Side-chain preferences of a minibinder against a HigB family toxin

A binder at this site must cover hydrophobic and aromatic side chains, displayed on strands and an adjoining loop, while accommodating charges of both signs nearby. Burying nonpolar surface generally pays, whereas stripping water from a polar group is costly unless it finds a new partner. The target is a bacterial HigB family toxin from a type II toxin-antitoxin system, and the binder is a helical protein of 86 residues. All structures and binding outcomes here are computed predictions, with no experimental measurement behind them.

The target sequence is: MRVISRRSLREFWEKHSTAKNSLLLWYDRITKSSIENFAQLRQLFPSADLVGNFTVFNISGNNYRLITYIDYQAQIIFIRDVLIHADYDKENWKNDEWFNNP

The starting binder sequence is: SAEELIDLAISIIEGMLRRVSKKHKKLLNKLREVLKQANEDVLDEFILFLGLYRKKNGHKYVTDFEEFYNLAEKEAKELIERARQQ

Backbone model:
């Protein structure tokens, strides 16, 4: 699958250096995979959660949340945000246009 | 690279077509020339536009490609111009 964009991940780990290795492991696993649906995704990422239109990954245990939209047909994962746990709990990421529309 | 992102954008659009015709290829070549003026950040934003368009249309094939092309070309040019003003 292709990630749009790796730059979004890099910008986050430059501010949160403890996220870097886990985000790179996630990136490597995703880019080497051809995942067709959420059930297959959960086999590779057992802690992944489907919240509305978004697929949410735990990064470095519960320290970070990686918010994505997955276009399975195009084989693209769109990075919507990377959040510390406290910001994830605020739920502002649900205001994203990609979350509220079909 | 910028070239890889342009190729991705064109591939996404081709996937929105049931069949890629000669007329479609001519328009896609015009769009490619527009996108060559964009940096990687602009190309990421354009690919986000394509992703959202596919989502909003339920991942269905585009039926009026000329209408879509005009929308996509306008978006690309607007993103390029906005980046030049920053």
């Amino acid at each position: 699958m292709r990630v749009i964009s790796r730059r979004s991940l890099r910008e986050f780990w430059e501010k949160h250096s403890t996220a870097k290795n886990s985000l790179l492991l996630w990136y490597d696993r995703i880019t080497k995979s051809s995942i067709e649906n959420f059930a297959q995704l959960r086999q590779l990422f057992p802690s992944a959660d489907l919240v509305g239109n978004f697929t949410v990954f735990n990064i470095s245990g519960n320290n970070y949340r990686l918010i994505t939209y997955i276009d399975y047909q195009a084989q693209i994962i769109f990075i919507r945000d990377v959040l510390i746990h406290a910001d994830y709990d605020k739920e502002n990421w649900k205001n994203d246009e990609w979350f509220n529309n079909p | 690279s910028a070239e890889e992102l342009i190729d991705l954008a064109i591939s996404i659009i081709e996937g929105m077509l049931r069949r890629v015709s000669k007329k479609h290829k001519k328009l896609l070549n015009k769009l490619r020339e527009v996108l060559k003026q964009a940096n990687e950040d602009v190309l990421d934003e354009f690919i986000l536009f394509l992703g959202l368009y596919r989502k909003k249309n339920g991942h269905k094939y585009v039926t009026d490609f000329e209408e879509f092309y005009n929308l996509a070309e306008k978006e690309a040019k607007e993103l390029i111009e906005r980046a030049r003003q920053q």

Each round makes one substitution in the running best, initially the starting binder. The first, L8A, shortens a leucine on binder helix 1 that rests against the target's R2 and I76. With L8A in place, the binder is predicted to match the running best, which is retained. Alanine keeps R2 but loses I76, suggesting that this particular contact is dispensable.

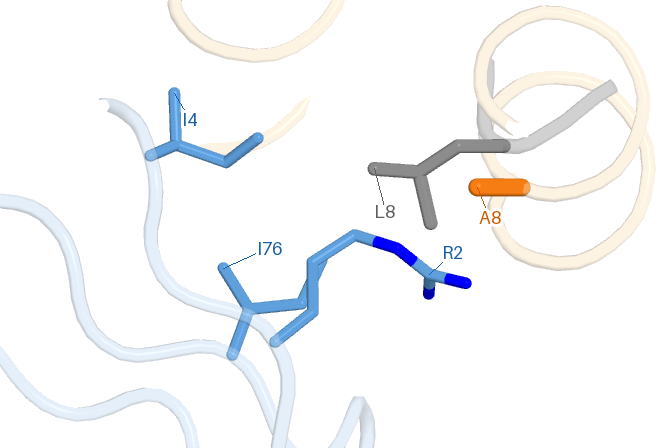
L8A is shown with target R2, I4 and I76, the old side chain in gray, the new in orange and target residues in blue. Only one of the repeated predictions is pictured each time, with dashes for its possible hydrogen bonds; some don't hold up in repeat predictions, and the text doesn't count them.

Round 2, K55V, replaces a helix 3 lysine that lies against target Y69, W98 and P102 and hydrogen-bonds to the backbone of W98, N101 and P102. The computed effect on binding is favorable, and the variant becomes the running best. Valine retains only Y69 and W98, while binder I47 gains target F78 and binder D41 stops packing against target R7. A compact nonpolar group probably suits these aromatic rings better than a flexible, charged one.

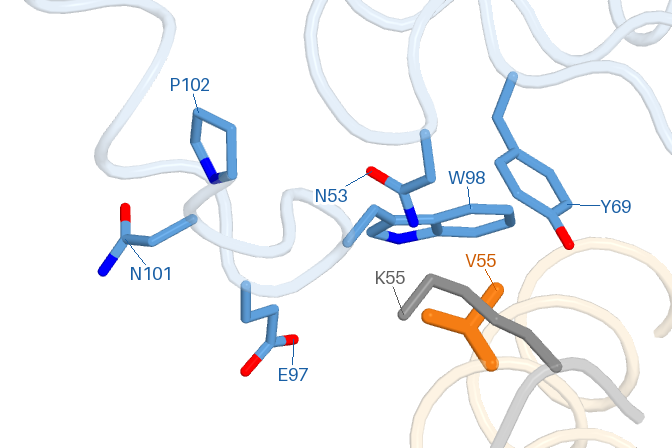
K55V is shown with target Y69, W98, N101 and P102.

Round 3, L8V, returns to the leucine touching target R2 and I76. The variant is expected to bind about as strongly as the running best and is not kept. Valine preserves both contacts, and binder R54 gains a hydrogen bond to target Q73 without evident benefit.

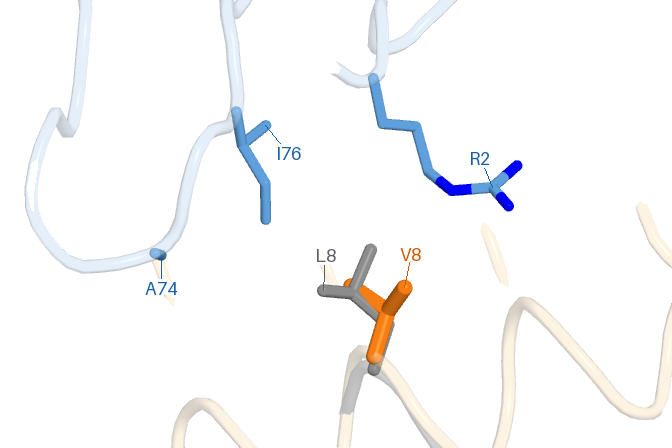
L8V is shown with target R2, A74 and I76.

Round 4, V55S, puts serine in place of the valine against target Y69 and W98. The predicted verdict is much worsened binding, so valine stays. No reliable bound arrangement emerges, leaving no contacts to interpret, although a small hydroxyl-bearing side chain would plausibly cover the rings poorly.

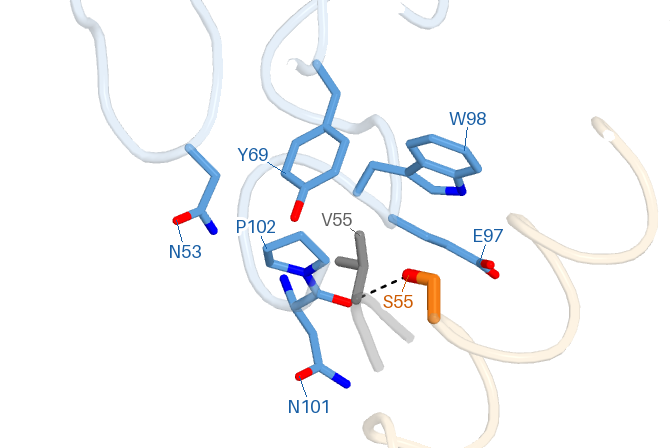
V55S is shown with target N53, Y69 and W98.

Round 5, R54Y, exchanges the helix 3 arginine that forms a salt bridge with target D71. With R54Y in place, the modelled binder falls far short of the running best. Tyrosine lies against target A74 and the binder shifts. Its V55 gains target D71 and F78 and its H59 hydrogen-bonds to D71, but helix 1 loses contacts with target R2 and I76. The salt bridge may help hold the binder in register, and arginine is retained.

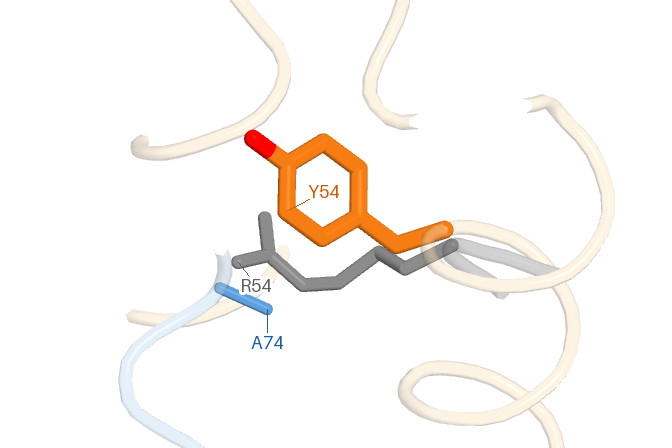
R54Y is shown with target A74, the old binder laid onto the new pose.

Round 6, G51V, adds a side chain where a helix 3 glycine only grazes target F78 and W98. The predicted effect is strongly unfavorable, and glycine stays. Valine packs against both rings and binder L52 reaches target P102, but binder L5, L48 and L52 lose target R2, I4 and E97, respectively. The added bulk probably prevents the helix from seating closely.

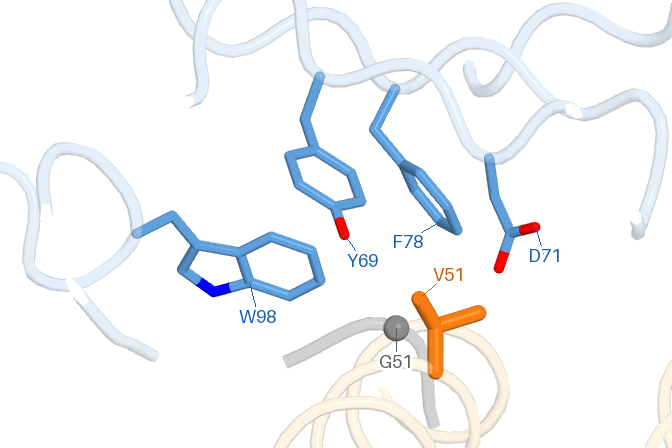
G51V is shown with target Y69, D71, F78 and W98.

Round 7, L48I, alters a helix 3 leucine nestled against target I4, F78 and W98. The variant is predicted to bind more strongly than the running best and replaces it, now carrying L48I/K55V. Isoleucine touches the same residues, so the contacts do not explain the gain; branching nearer the backbone may simply fit better.

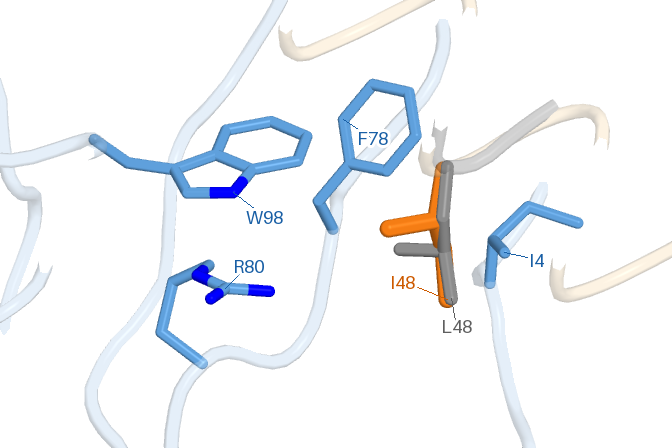
L48I is shown with target I4, F78, R80 and W98.

Round 8, K56R, changes a helix 3 lysine salt-bridged to target E97. The computed verdict is steady binding, and lysine remains. Arginine forms the same bridge, so either cation seems to serve.

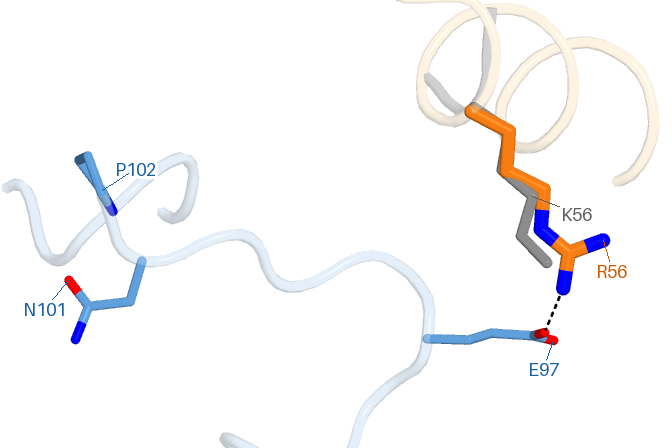
K56R is shown with target E97, N101 and P102.

Round 9, L5Y, enlarges a helix 1 leucine that brushes target R2 and I4. With L5Y in place, the binder is expected to equal the running best, which stands. Tyrosine makes only glancing contact with R2, so its ring probably buries little additional surface.

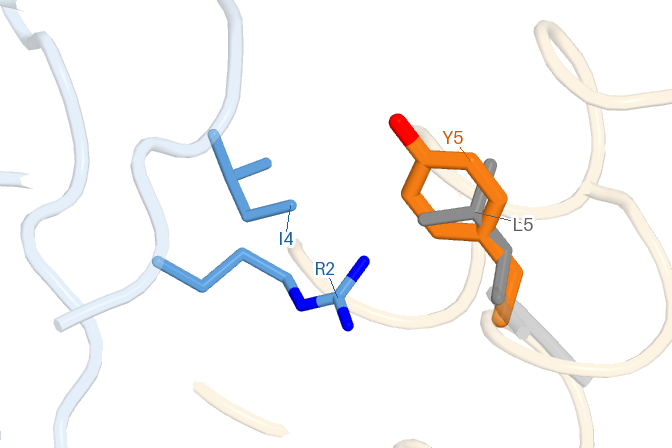
L5Y is shown with target R2 and I4.

Round 10, D44E, lengthens a helix 3 aspartate that sits against target S5. The modelled effect is favorable, making D44E/L48I/K55V the running best. Glutamate instead packs against target I4 and forms a salt bridge with R7. Its extra methylene likely supplies the reach needed to pair the charges.

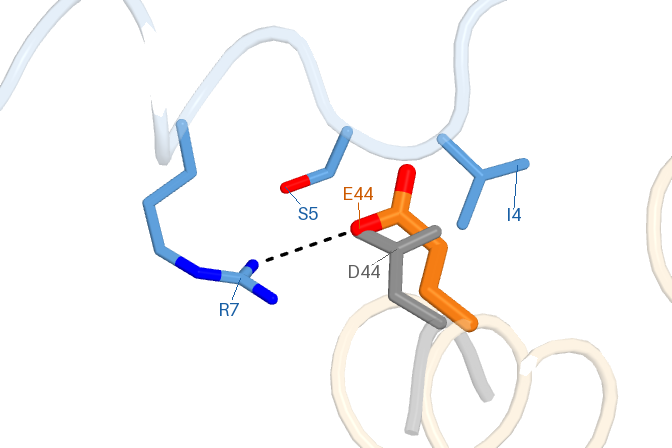
D44E is shown with target I4, S5 and R7.

Round 11, S21T, concerns a binder loop serine with no persistent target contact. The variant is predicted to bind about as strongly as the running best and is set aside. Threonine likewise makes no lasting contact, consistent with a position outside the interface.

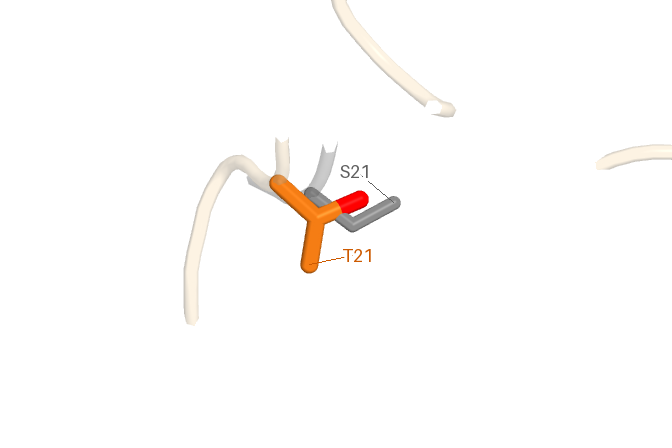
S21T is shown with no target residue near enough to draw.

Round 12, E4Q, neutralizes a helix 1 glutamate salt-bridged to target R2. The verdict on predicted binding is no change, and glutamate stays. Glutamine only skims R2, suggesting that the bridge contributes little, perhaps because water competes for both charges.

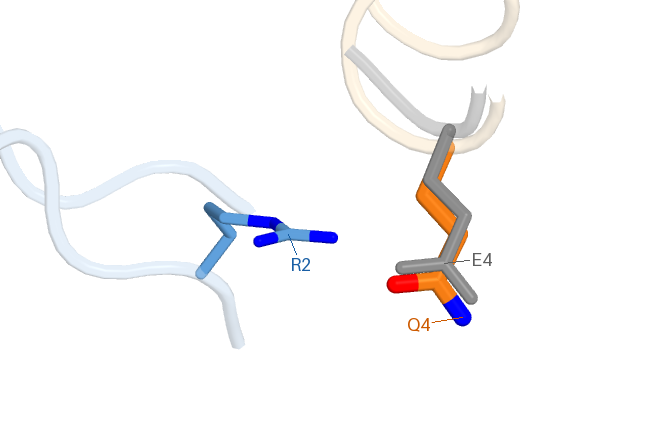
E4Q is shown with target R2.

Round 13, V55Y, introduces an aromatic ring at the valine touching target Y69 and W98. With V55Y in place, the binder is predicted to underperform the running best, so valine is kept. Tyrosine retains both partners, adds target N53 and N101, and hydrogen-bonds to N53 and the backbone of W98, N100 and N101, while binder L5 loses target R2. Accommodating a larger, partly polar group may cost more than these interactions return.

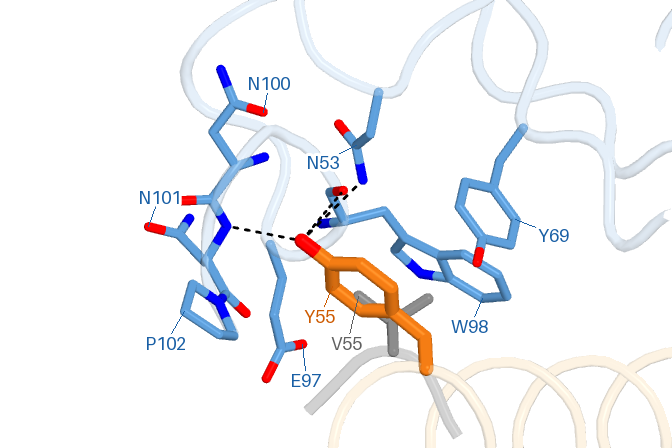
V55Y is shown with target N53, Y69, W98, N100 and N101.

Round 14, G51N, places an amide at the glycine lightly touching target F78 and W98. The computed effect is highly unfavorable, and the substitution is dropped. Asparagine contacts both rings, but binder V55 trades target W98 for N101, and binder R54 loses its hydrogen bond to target Q73. Since nonpolar valine fares similarly here, crowding is a likelier cause than polarity.

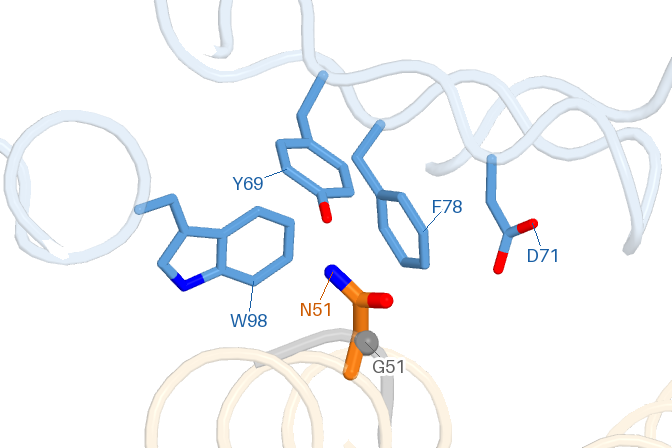
G51N is shown with target Y69, D71, F78 and W98.

Round 15 repeats K56R in the current background, where the lysine rests against target E97 and hydrogen-bonds to its backbone. The variant is again expected to bind about as well as the running best and is not adopted. Arginine makes a salt bridge with E97 instead, apparently an even exchange.

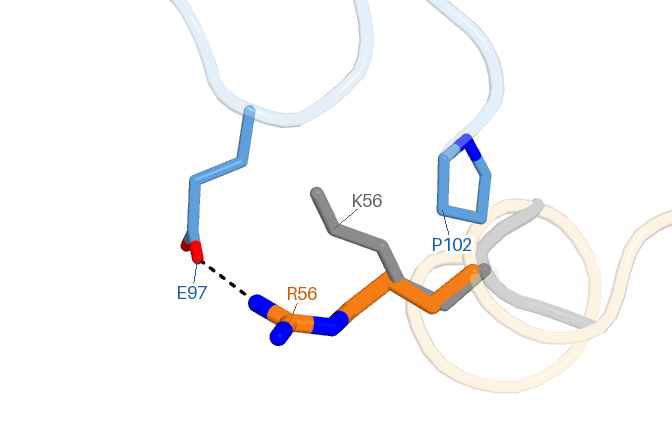
K56R is shown with target E97 and P102.

Round 16, I12R, puts a charge at a helix 1 isoleucine lying against target I76. The predicted verdict is worsened binding, and isoleucine remains. Arginine touches target A74 and I76 and bridges to D71, while binder R54 loses both D71 and Q73. The new arginine seems to compete with R54 for the same carboxylate.

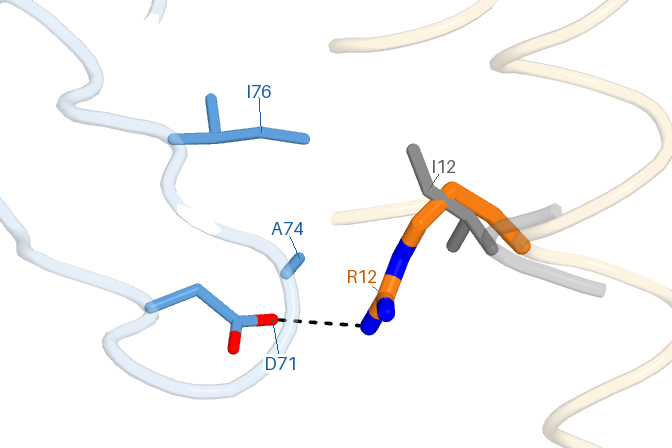
I12R is shown with target D71, A74 and I76.

Round 17, V55D, replaces the valine against target Y69 and W98 with an acid. With V55D in place, computed binding falls far below that of the running best, which stands. Aspartate touches and hydrogen-bonds to Y69 but loses W98, and binder E4 and L5 lose target R2. Desolvating a carboxylate against aromatic rings is probably too costly.

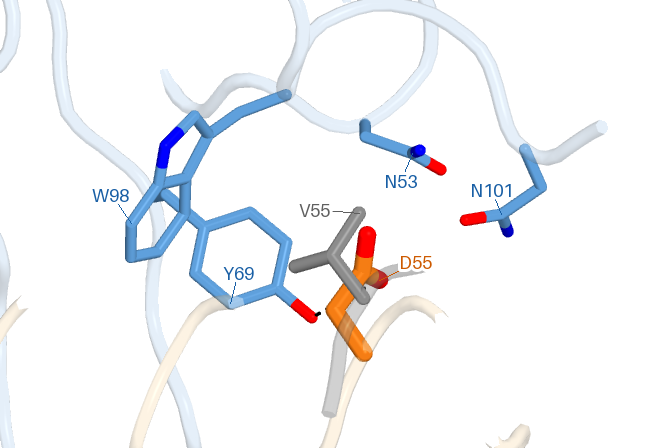
V55D is shown with target N53, Y69, W98 and N101.

Round 18, G51M, installs a long, flexible side chain at the glycine grazing target F78 and W98. The modelled effect is strongly unfavorable, and glycine is retained. Methionine spreads across target Y69, D71, F78 and W98, and binder I47 gains target I4, but binder R54 loses target Q73. Even a flexible side chain appears to lack room here.

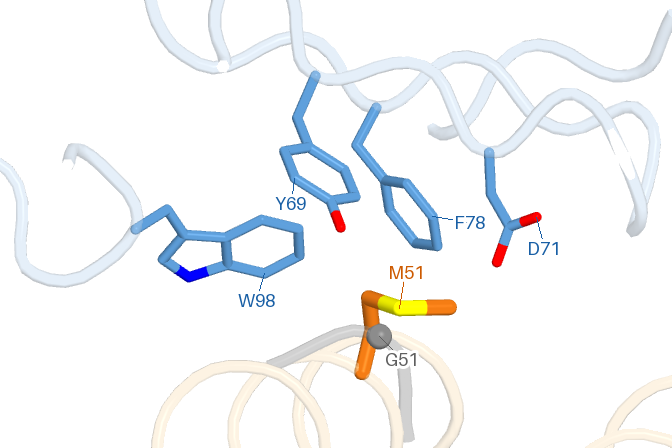
G51M is shown with target Y69, D71, F78 and W98.

The best design overall carries D44E/L48I/K55V. It is predicted to bind far better than the starting binder, and its interface is modelled with confidence.

Its sequence is: SAEELIDLAISIIEGMLRRVSKKHKKLLNKLREVLKQANEDVLEEFIIFLGLYRVKNGHKYVTDFEEFYNLAEKEAKELIERARQQ

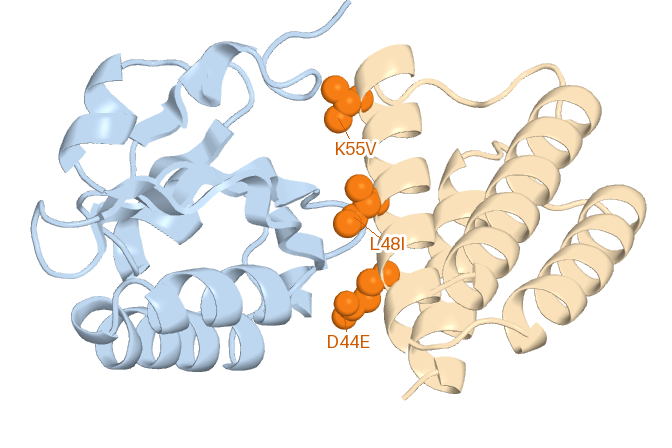
The whole final complex is shown with the target in pale blue, the binder in pale orange and the side chains that differ from the start as orange spheres.

The predictions favor a binder whose helix 3 lies close against target I4, Y69, F78 and W98. Binder position 48 prefers isoleucine to leucine, and position 55 prefers compact, nonpolar valine to lysine or tyrosine, with serine and aspartate especially poor replacements. Between them, position 51 favors glycine, since every side chain tried there is heavily penalized despite touching more of the target. Around this core, the favored charges are a glutamate at binder position 44, long enough to reach target R7, and an arginine at 54, paired with target D71. Binder position 12 does better as isoleucine against target I76 than as a rival arginine, while positions 4, 5, 8, 21 and 56 tolerate the substitutions tried. The changes to avoid, on these predictions, are bulk at 51, polar or oversized groups at 55, and disruption of the salt bridge between binder R54 and target D71.